# Reading a nanobody interface on ribosomal protein S25

A lone proline, flanked by an asparagine and an aspartate, marks one edge of this site on 40S ribosomal protein S25 from Lotharella. The rest is largely hydrophobic strands bordered by lysines. The binder is a 120-residue nanobody. Nothing here has been tested at the bench: structures and binding effects alike are computed.

Target: MVSKKSTRKITNLNTTFSKKISNLSPMIKNDILKEIKLKKVFTSLSISCLLNIKHSIILHIIEKLMFEKHLILIQYSTKEKFYILINPDII

Starting nanobody: QVQLVETGGGLVQAGGSLRLSCAASGNGVSRAVFGWFRQAPGKQRELVAAITSDDDPVYADSVKGRFTISRDNTKGSVYLQMNSLKPEDTAVYYCAAFLYSDSGKQESYWGRGTQVTVSS

Structure prediction before any mutation:
């Protein structure tokens, strides 16, 4: 466990840390899905900021969840989109 | 097609209560997510509360503890119980339904709205 923690901290020094994590780590994908399941109602930015993960990565996961009809999109202004989790079987 | 008709709006004094009703009819009503939205003059429309087909409610922070959303699938009705009303709750309130069509597209349906006015 200690060596894994040390390796994780080394990867945090990369300038593209968030992008690398999304491309390489199913654990980070699962962290995003867990947060979505917990919140149930969320914006893409709220997840991105909370987890410190690049916004485009969150949008990609949301797009996949929308395709599989796990989410309902509600957009009632040009500025605000939010999503409601309707099928919690996402992990 | 889903049709939505709101009733129950009106004039009420601050601290009072109102109950809004939304009669929903049409194909897919039982699997829809319903929401109550409001729009005050000069402001953008905002979510007040939503409820899933599994009766799982969510609320805007500004109404938590004061408003309760519920649904009765046997009547095809959605309700918003509004307690401890404040002048800033004054708005047109809209019932909305969101569902996936048989073709898999997300569809949204909106009622025409009901006015709620809270006097100080």
């Amino acid at each position: 466990m200690v060596s894994k923690k040390s390796t994780r901290k080394i990867t945090n020094l990369n300038t593209t840390f968030s992008k690398k994590i999304s491309n390489l780590s199913p654990m980070i994908k699962n962290d995003i899905l867990k947060e979505i399941k917990l919140k149930k109602v969320f914006t893409s930015l709220s997840i991105s900021c909370l987890l410190n993960i690049k916004h485009s990565i969150i949008l990609h996961i949301i797009e996949k969840l929308m395709f599989e009809k796990h989410l309902i999109l509600i957009q009632y202004s040009t500025k605000e989109k939010f999503y409601i989790l309707i099928n919690p079987d996402i992990i | 097609q889903v049709q939505l008709v709101e009733t129950g709006g009106g004039l009420v004094q601050a601290g009072g209560s109102l109950r809004l009703s939304c009669a929903a009819s049409g194909n897919g009503v039982s699997r829809a997510v319903f929401g109550w939205f409001r729009q005050a003059p000069g402001k953008q429309r905002e979510l007040v509360a939503a409820i899933t087909s599994d009766d799982d409610p969510v609320y805007a922070d500004s109404v938590k503890g004061r408003f309760t959303i519920s649904r009765d699938n046997t009547k095809g009705s959605v309700y918003l119980q509004m307690n401890s009303l404040k002048p800033e709750d004054t708005a047109v309130y809209y019932c909305a339904a969101f569902l996936y069509s048989d073709s898999g597209k997300q569809e949204s349906y909106w009622g025409r709205g009901t006015q709620v006015t809270v006097s100080s």

Numbering runs sequentially along each chain, without an antibody scheme. All mutations are in the nanobody, and each step is compared with the baseline, the best design up to that point.

## Step 1: V33F and Y100F

Val33 in CDR1 rests against target Ile86. Tyr100 in CDR3 lies against target Lys69, Ile72 and Ile86 and hydrogen bonds to the Leu71 backbone. The pair is predicted to be harmless, with no gain, so the baseline stays.

Both phenylalanines keep the packing, but Phe100 loses the hydrogen bond. New bonds between binder Ser53 and the target Ile86 backbone may compensate.

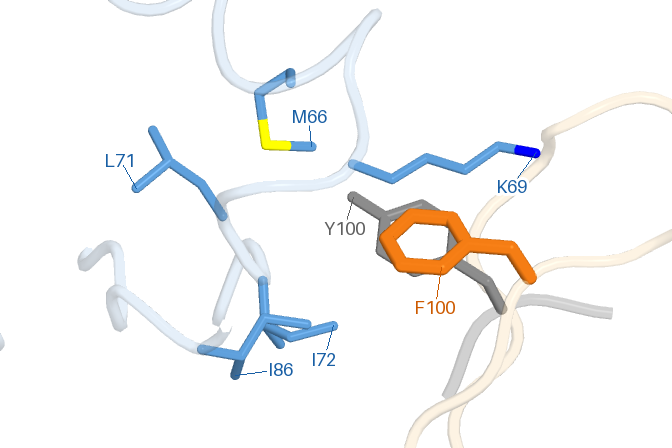
Y100F beside target Lys69, Leu71, Ile72 and Ile86, with the old side chain gray, the new one orange and the target blue. Each close-up shows one of several predicted models, with close polar atoms joined by dashes; the discussion ignores those that don't recur across predictions.

## Step 2: G104D and Q106Y

In CDR3, Gly104 grazes target Lys69, while Gln106 contacts Ile72 and Leu73 and bonds to the latter's backbone. By the model, this variant is less likely to bind.

Asp104 gains a salt bridge to Lys69 and Tyr106 preserves the old interactions, so the contacts don't explain the decline.

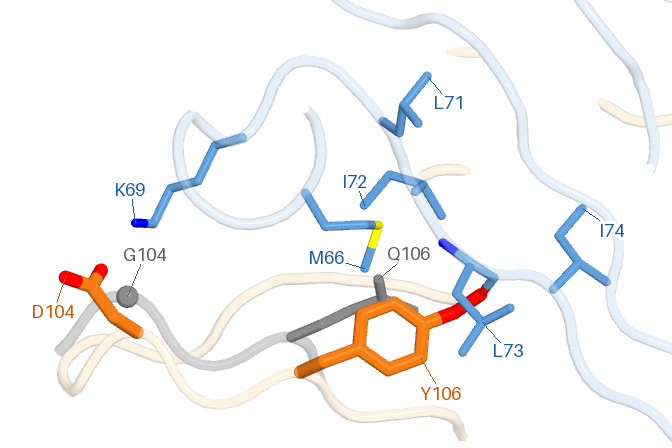
Q106Y and G104D near target Lys69, Ile72 and Leu73.

## Step 3: D56E and L99P

Asp56 in CDR2 forms a salt bridge with target Lys40, and Leu99 in CDR3 brushes Ile72. Together the mutations are predicted to be harmful.

The model cannot place this variant reliably. Glutamate keeps the charge, so proline distorting CDR3 is a plausible cause, though untested alone.

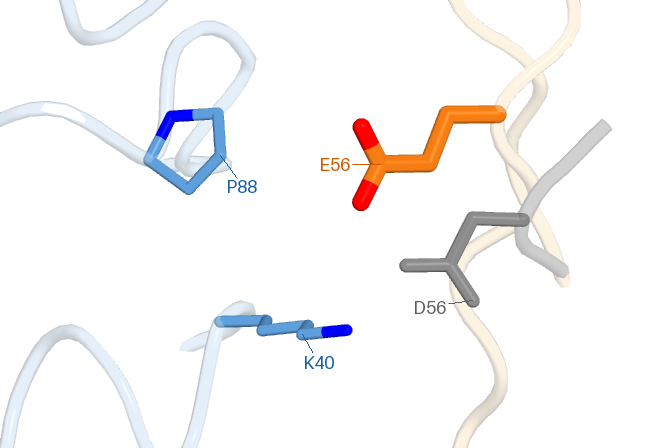
D56E with target Lys40 and Pro88.

## Step 4: V58Y and L99F

Val58 in CDR2 sits against target Val41, and Leu99 has only its glancing contact with Ile72. This design is more likely to bind, by the model, and becomes the baseline.

Both residues keep their partners. Tyrosine may cover the nonpolar Val41 more fully, but Phe99 could also contribute, perhaps by supporting CDR3.

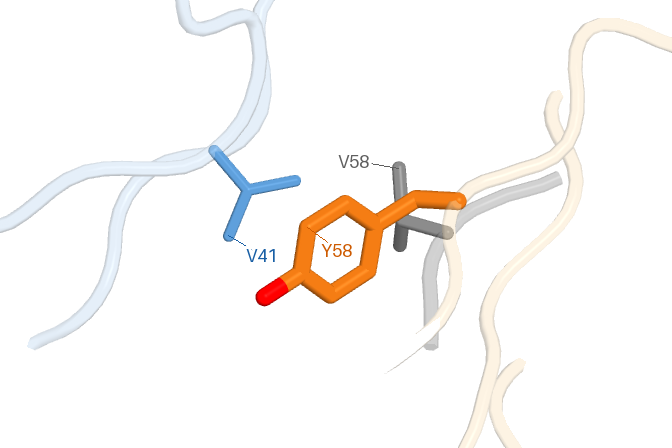
V58Y next to target Val41.

## Step 5: D56Y and Y100G

Asp56 pairs with target Lys40, and Tyr100 spans Lys69, Ile72 and Ile86 while bonding to Leu71. The prediction is that replacing them is very harmful.

No dependable binding arrangement emerges. Glycine leaves nothing to cover the isoleucines, a likely cost, although position 56 also loses its charge.

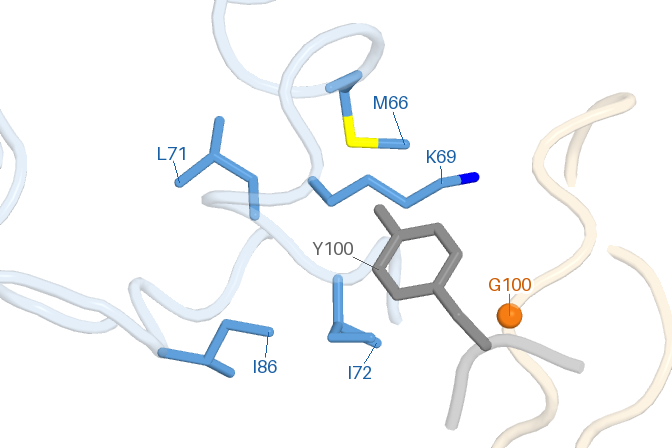
Y100G with target Lys69, Leu71, Ile72 and Ile86.

## Step 6: Y58H and Y100R

Tyr58 covers target Val41, and Tyr100 occupies the patch around Ile72 and Ile86. The model finds the variant about as likely to bind, and the baseline is unchanged.

His58 still meets Val41. Arg100 retains the packing and the Leu71 backbone bond despite the like charge of target Lys69, and binder Gln44 gains a bond to target Ser77. Arginine's long chain and flat, hydrogen-donating tip may imitate tyrosine.

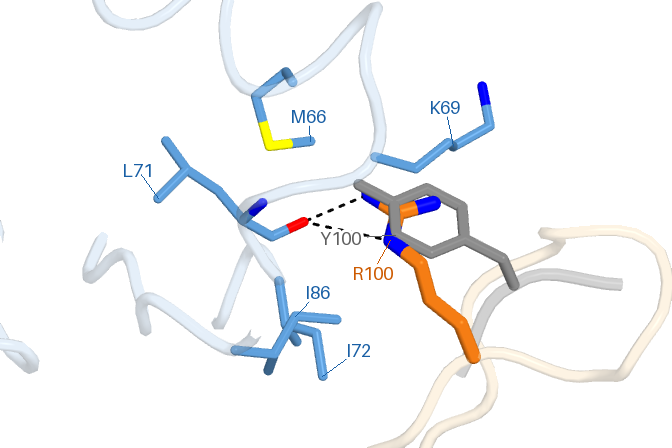
Y100R near target Lys69, Leu71, Ile72 and Ile86.

## Step 7: V33I, F99I and Y100K

Val33 skims target Ile72, Ile84 and Ile86, Phe99 skims Ile72, and Tyr100 holds its usual patch. This combination is much less likely to bind, by the model.

Its placement is uncertain. Charge alone seems a poor explanation, since Arg100 was tolerated. Lysine lacks arginine's flat tip, but either isoleucine could share the blame.

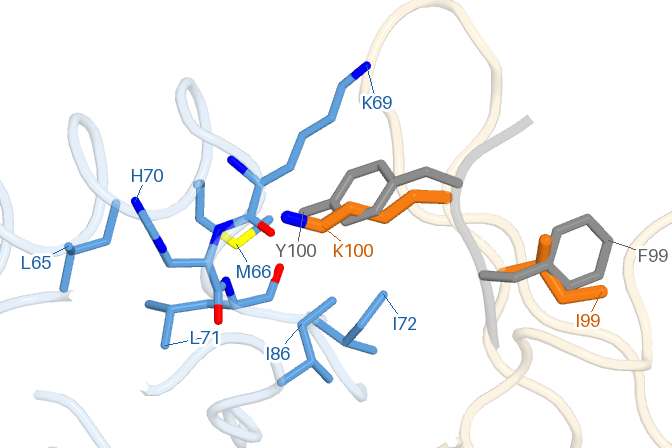
Y100K and F99I overlaid on the earlier pose, near target Lys69, Leu71, Ile72 and Ile86.

## Step 8: V33E and Y100F

Val33 lies at the edge of the target's isoleucine cluster, where Tyr100 packs and bonds to Leu71. These mutations are predicted to be harmful.

The binder shifts, Glu33 presses against target Ile84 and Ile86, and Phe100 packs without the hydrogen bond. Since step 1 tolerated Phe100, a charge against nonpolar side chains is the likelier problem.

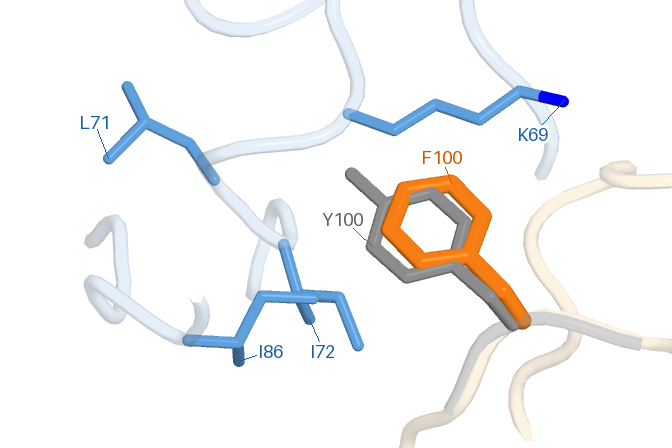
Y100F near target Lys69, Leu71, Ile72 and Ile86, with the old binder overlaid on the new pose.

## Step 9: Y100G and G104A

Both CDR3 residues reach target Lys69, Gly104 only faintly, and Tyr100 also engages Leu71, Ile72 and Ile86. By the model, binding becomes far less likely.

The complex is poorly defined, as in step 5, which points toward the shared loss of the side chain at 100.

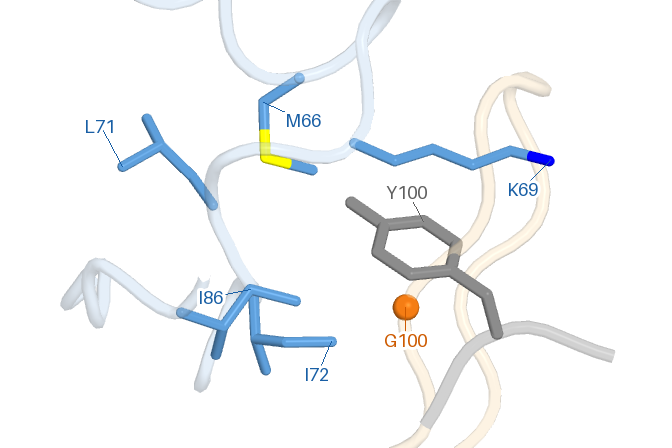
Y100G overlaid on the earlier pose, with target Lys69, Ile72 and Ile86.

## Step 10: V33I and Y100L

Val33 lightly contacts the target isoleucines, while Tyr100 both covers Ile72 and Ile86 and bonds to Leu71. The modelled effect is harmful.

Ile33 settles against target Ile84 and Ile86. Leu100 keeps the packing partners but loses the bond. Hydrophobicity alone may be insufficient without a flat group, though Ile33 confounds the comparison.

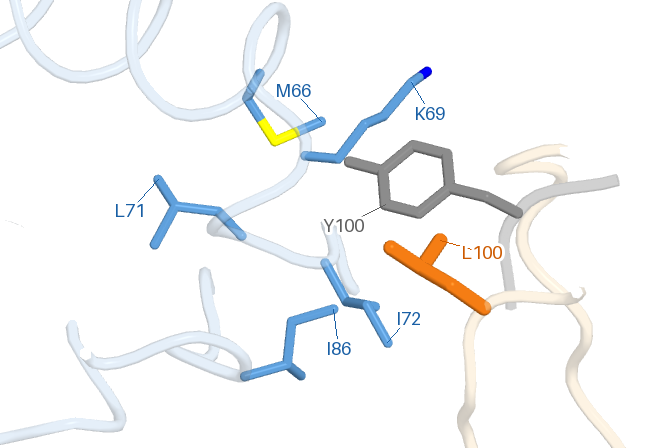
Y100L beside target Lys69, Leu71, Ile72 and Ile86.

## Step 11: Y100G and Q106E

Tyr100 and Gln106 both touch target Ile72 and bond to its neighbours' backbones, at Leu71 and Leu73 respectively. This pair is predicted to be severely harmful.

The model finds no convincing fit. Glutamate lacks glutamine's hydrogen-donating amide, but Gly100 has now given this result with different companions and remains the main suspect.

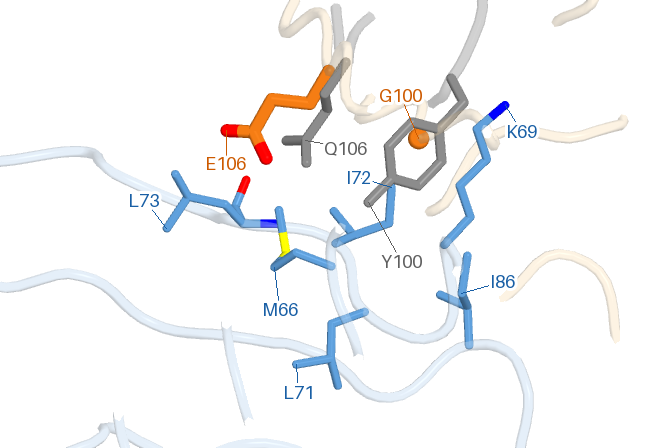
Q106E and Y100G overlaid on the earlier pose, near target Leu71, Ile72, Leu73 and Ile86.

## Step 12: D54N and D56S

In CDR2, Asp54 has no stable target contact, and Asp56 lies against target Lys40 in a salt bridge. The variant is far more likely to bind, by the model, and is the new baseline.

Asn54 hydrogen bonds to target Asn87 and Asp89, and binder Thr52 now meets Pro88. Ser56 still touches Lys40, without the salt bridge. Probably a neutral amide can approach Asp89 where a carboxylate is repelled, though the mutations are not separated here.

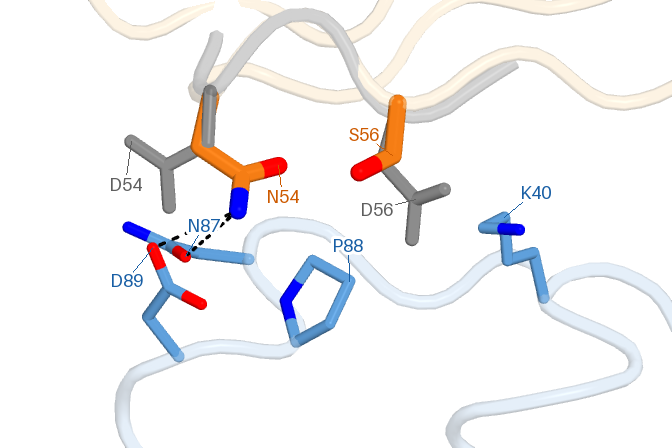
D54N and D56S near target Lys40, Asn87, Pro88 and Asp89, with the old binder overlaid on the new pose.

## Step 13: V33G, T52F and F99L

Val33 contacts target Ile86, Thr52 in CDR2 rests on Pro88, and Phe99 grazes Ile72. The model predicts the trio to be very harmful.

Gly33 loses contact, and Leu99 still only grazes Ile72. Phe52 meets target Lys40, Val41 and Ile84 instead of Pro88, while binder Asn54 loses target Asn87. The bulky ring may displace CDR2, compounding the loss at 33.

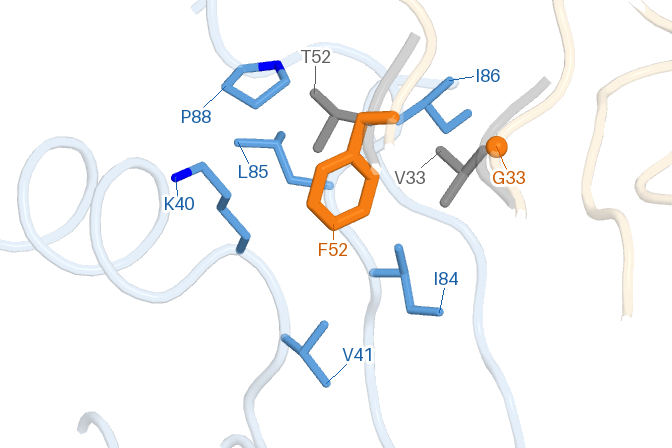
T52F and V33G among target Lys40, Val41, Ile84, Ile86 and Pro88.

## Step 14: T52A, D55G and S108G

Thr52 touches target Pro88, whereas Asp55 in CDR2 and Ser108 in CDR3 have no lasting target partners. These mutations are predicted to be helpful and all enter the baseline.

Ala52 keeps Pro88, and neither glycine makes steady contact. Binder Ser53 takes over the bond to target Asn87 from Asn54, which now lies against Asp89. A smaller, less acidic CDR2 may fit this loop better, but no mutation can be credited individually.

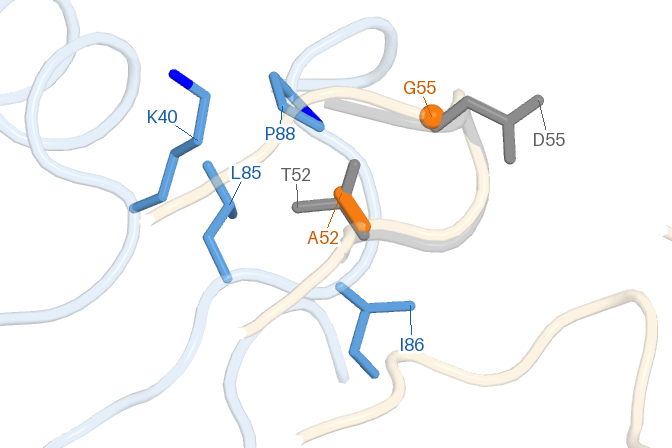
T52A and D55G near target Lys40, Ile86 and Pro88.

## Step 15: V33A and S53R

Val33 contacts target Ile84 and Ile86. Ser53 in CDR2 hydrogen bonds to Asn87 and to the Ile86 backbone, through both its side chain and main chain. By the model, the variant is less likely to bind.

Ala33 keeps its partners. Arg53 lies along Ile86 and Asn87 but retains only the main-chain bond, and binder Gln44 and Arg45 lose target Tyr76. Serine's short hydroxyl probably suits this spot better.

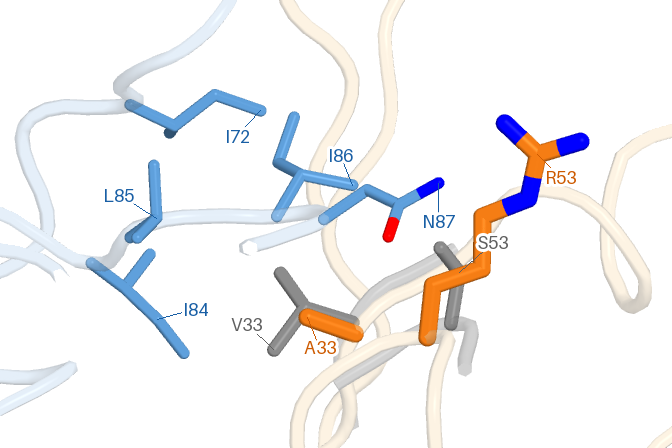
V33A and S53R with target Ile84, Ile86 and Asn87.

## Step 16: S53Q and P57Y

Ser53 bonds to target Ile86 and Asn87, and Pro57 in CDR2 brushes Lys40. The predicted effect is strongly harmful.

The binder moves, Gln53 loses steady contact, and Tyr57 only grazes target Val41. Losing serine's bonds, proline's rigidity or both could unseat CDR2.

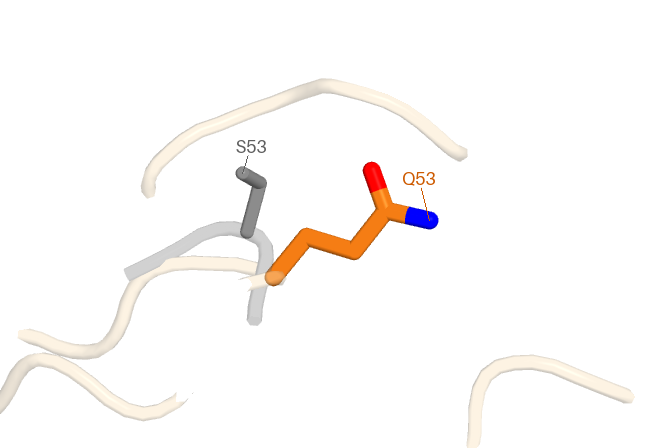
S53Q with the old binder overlaid on the new pose and no target residue close enough to draw.

## Step 17: N54D and Y58G

Asn54 lies against target Pro88 and bonds to Asp89, while Tyr58 covers Val41. This design is much less likely to bind, by the model.

Asp54 sits near the like charge of Asp89, Gly58 only skims target Lys39 to Val41, and binder Ala52 loses Pro88. Repulsion and lost packing may both contribute.

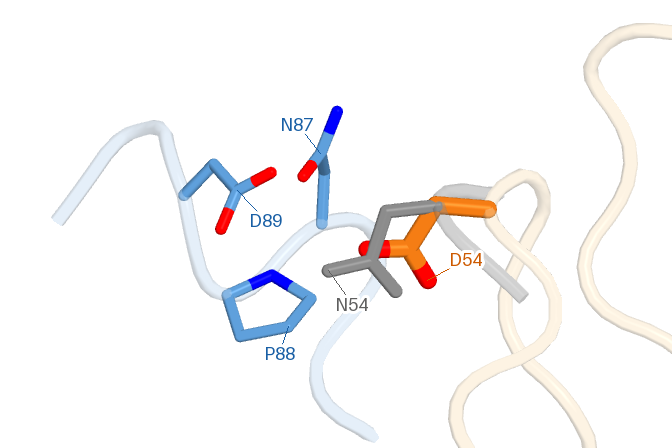
N54D beside target Asn87, Pro88 and Asp89.

## Step 18: N54D and Y58F

Again the starting contacts are Asn54 with target Pro88 and Asp89, and Tyr58 with Val41. The model rates this pair as very harmful.

Phe58 preserves the Val41 contact, yet Asp54 has no steady partner. With steps 12 and 17, this implicates aspartate at 54, although tyrosine's hydroxyl could also matter.

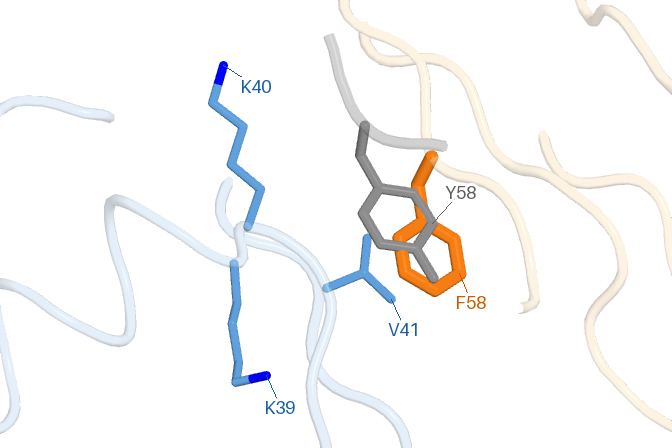
Y58F with target Lys39, Lys40 and Val41.

## What the target wants

The best design comes from step 14 and carries T52A, D54N, D55G, D56S, V58Y, L99F and S108G. By the model, it is far more likely to bind than the start, and its interface is confidently predicted.

Final nanobody: QVQLVETGGGLVQAGGSLRLSCAASGNGVSRAVFGWFRQAPGKQRELVAAIASNGSPYYADSVKGRFTISRDNTKGSVYLQMNSLKPEDTAVYYCAAFFYSDSGKQEGYWGRGTQVTVSS

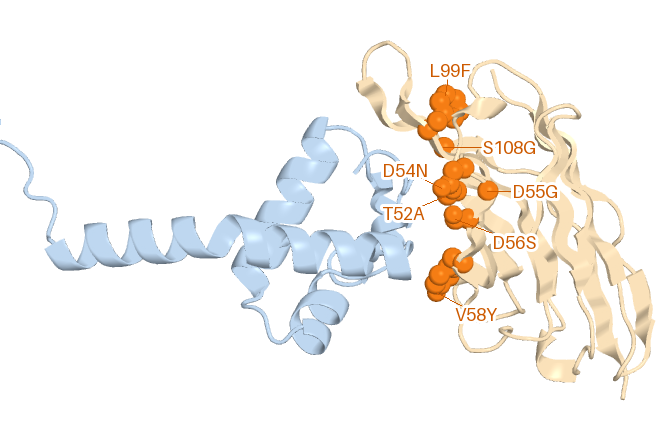
The final complex, with the target pale blue, the binder pale orange and side chains that differ from the start as orange spheres.

The predictions favor nonpolar cover for target Ile72, Ile74, Ile84 and Ile86, supplied by binder Val33, Phe98 and Tyr100. Position 100 appears to need a large side chain with a flat group, ideally able to bond to the target Leu71 backbone. Binder Gln106 bonds to the target Leu73 backbone, and framework residues 37, 44, 45 and 47, never mutated here, cover the region around target Tyr76 and Phe82.

Against the target loop from Ile86 to Asp89, the predictions favor a compact, neutral CDR2: a small residue at 52, serine at 53 and asparagine at 54. A ring at 58 suits target Val41, and the salt bridge from 56 to target Lys40 appears dispensable.

Although every mutation was tested in company, the predictions argue against glycine at 100, acids at 33 or 54, and bulk at 52 or 53.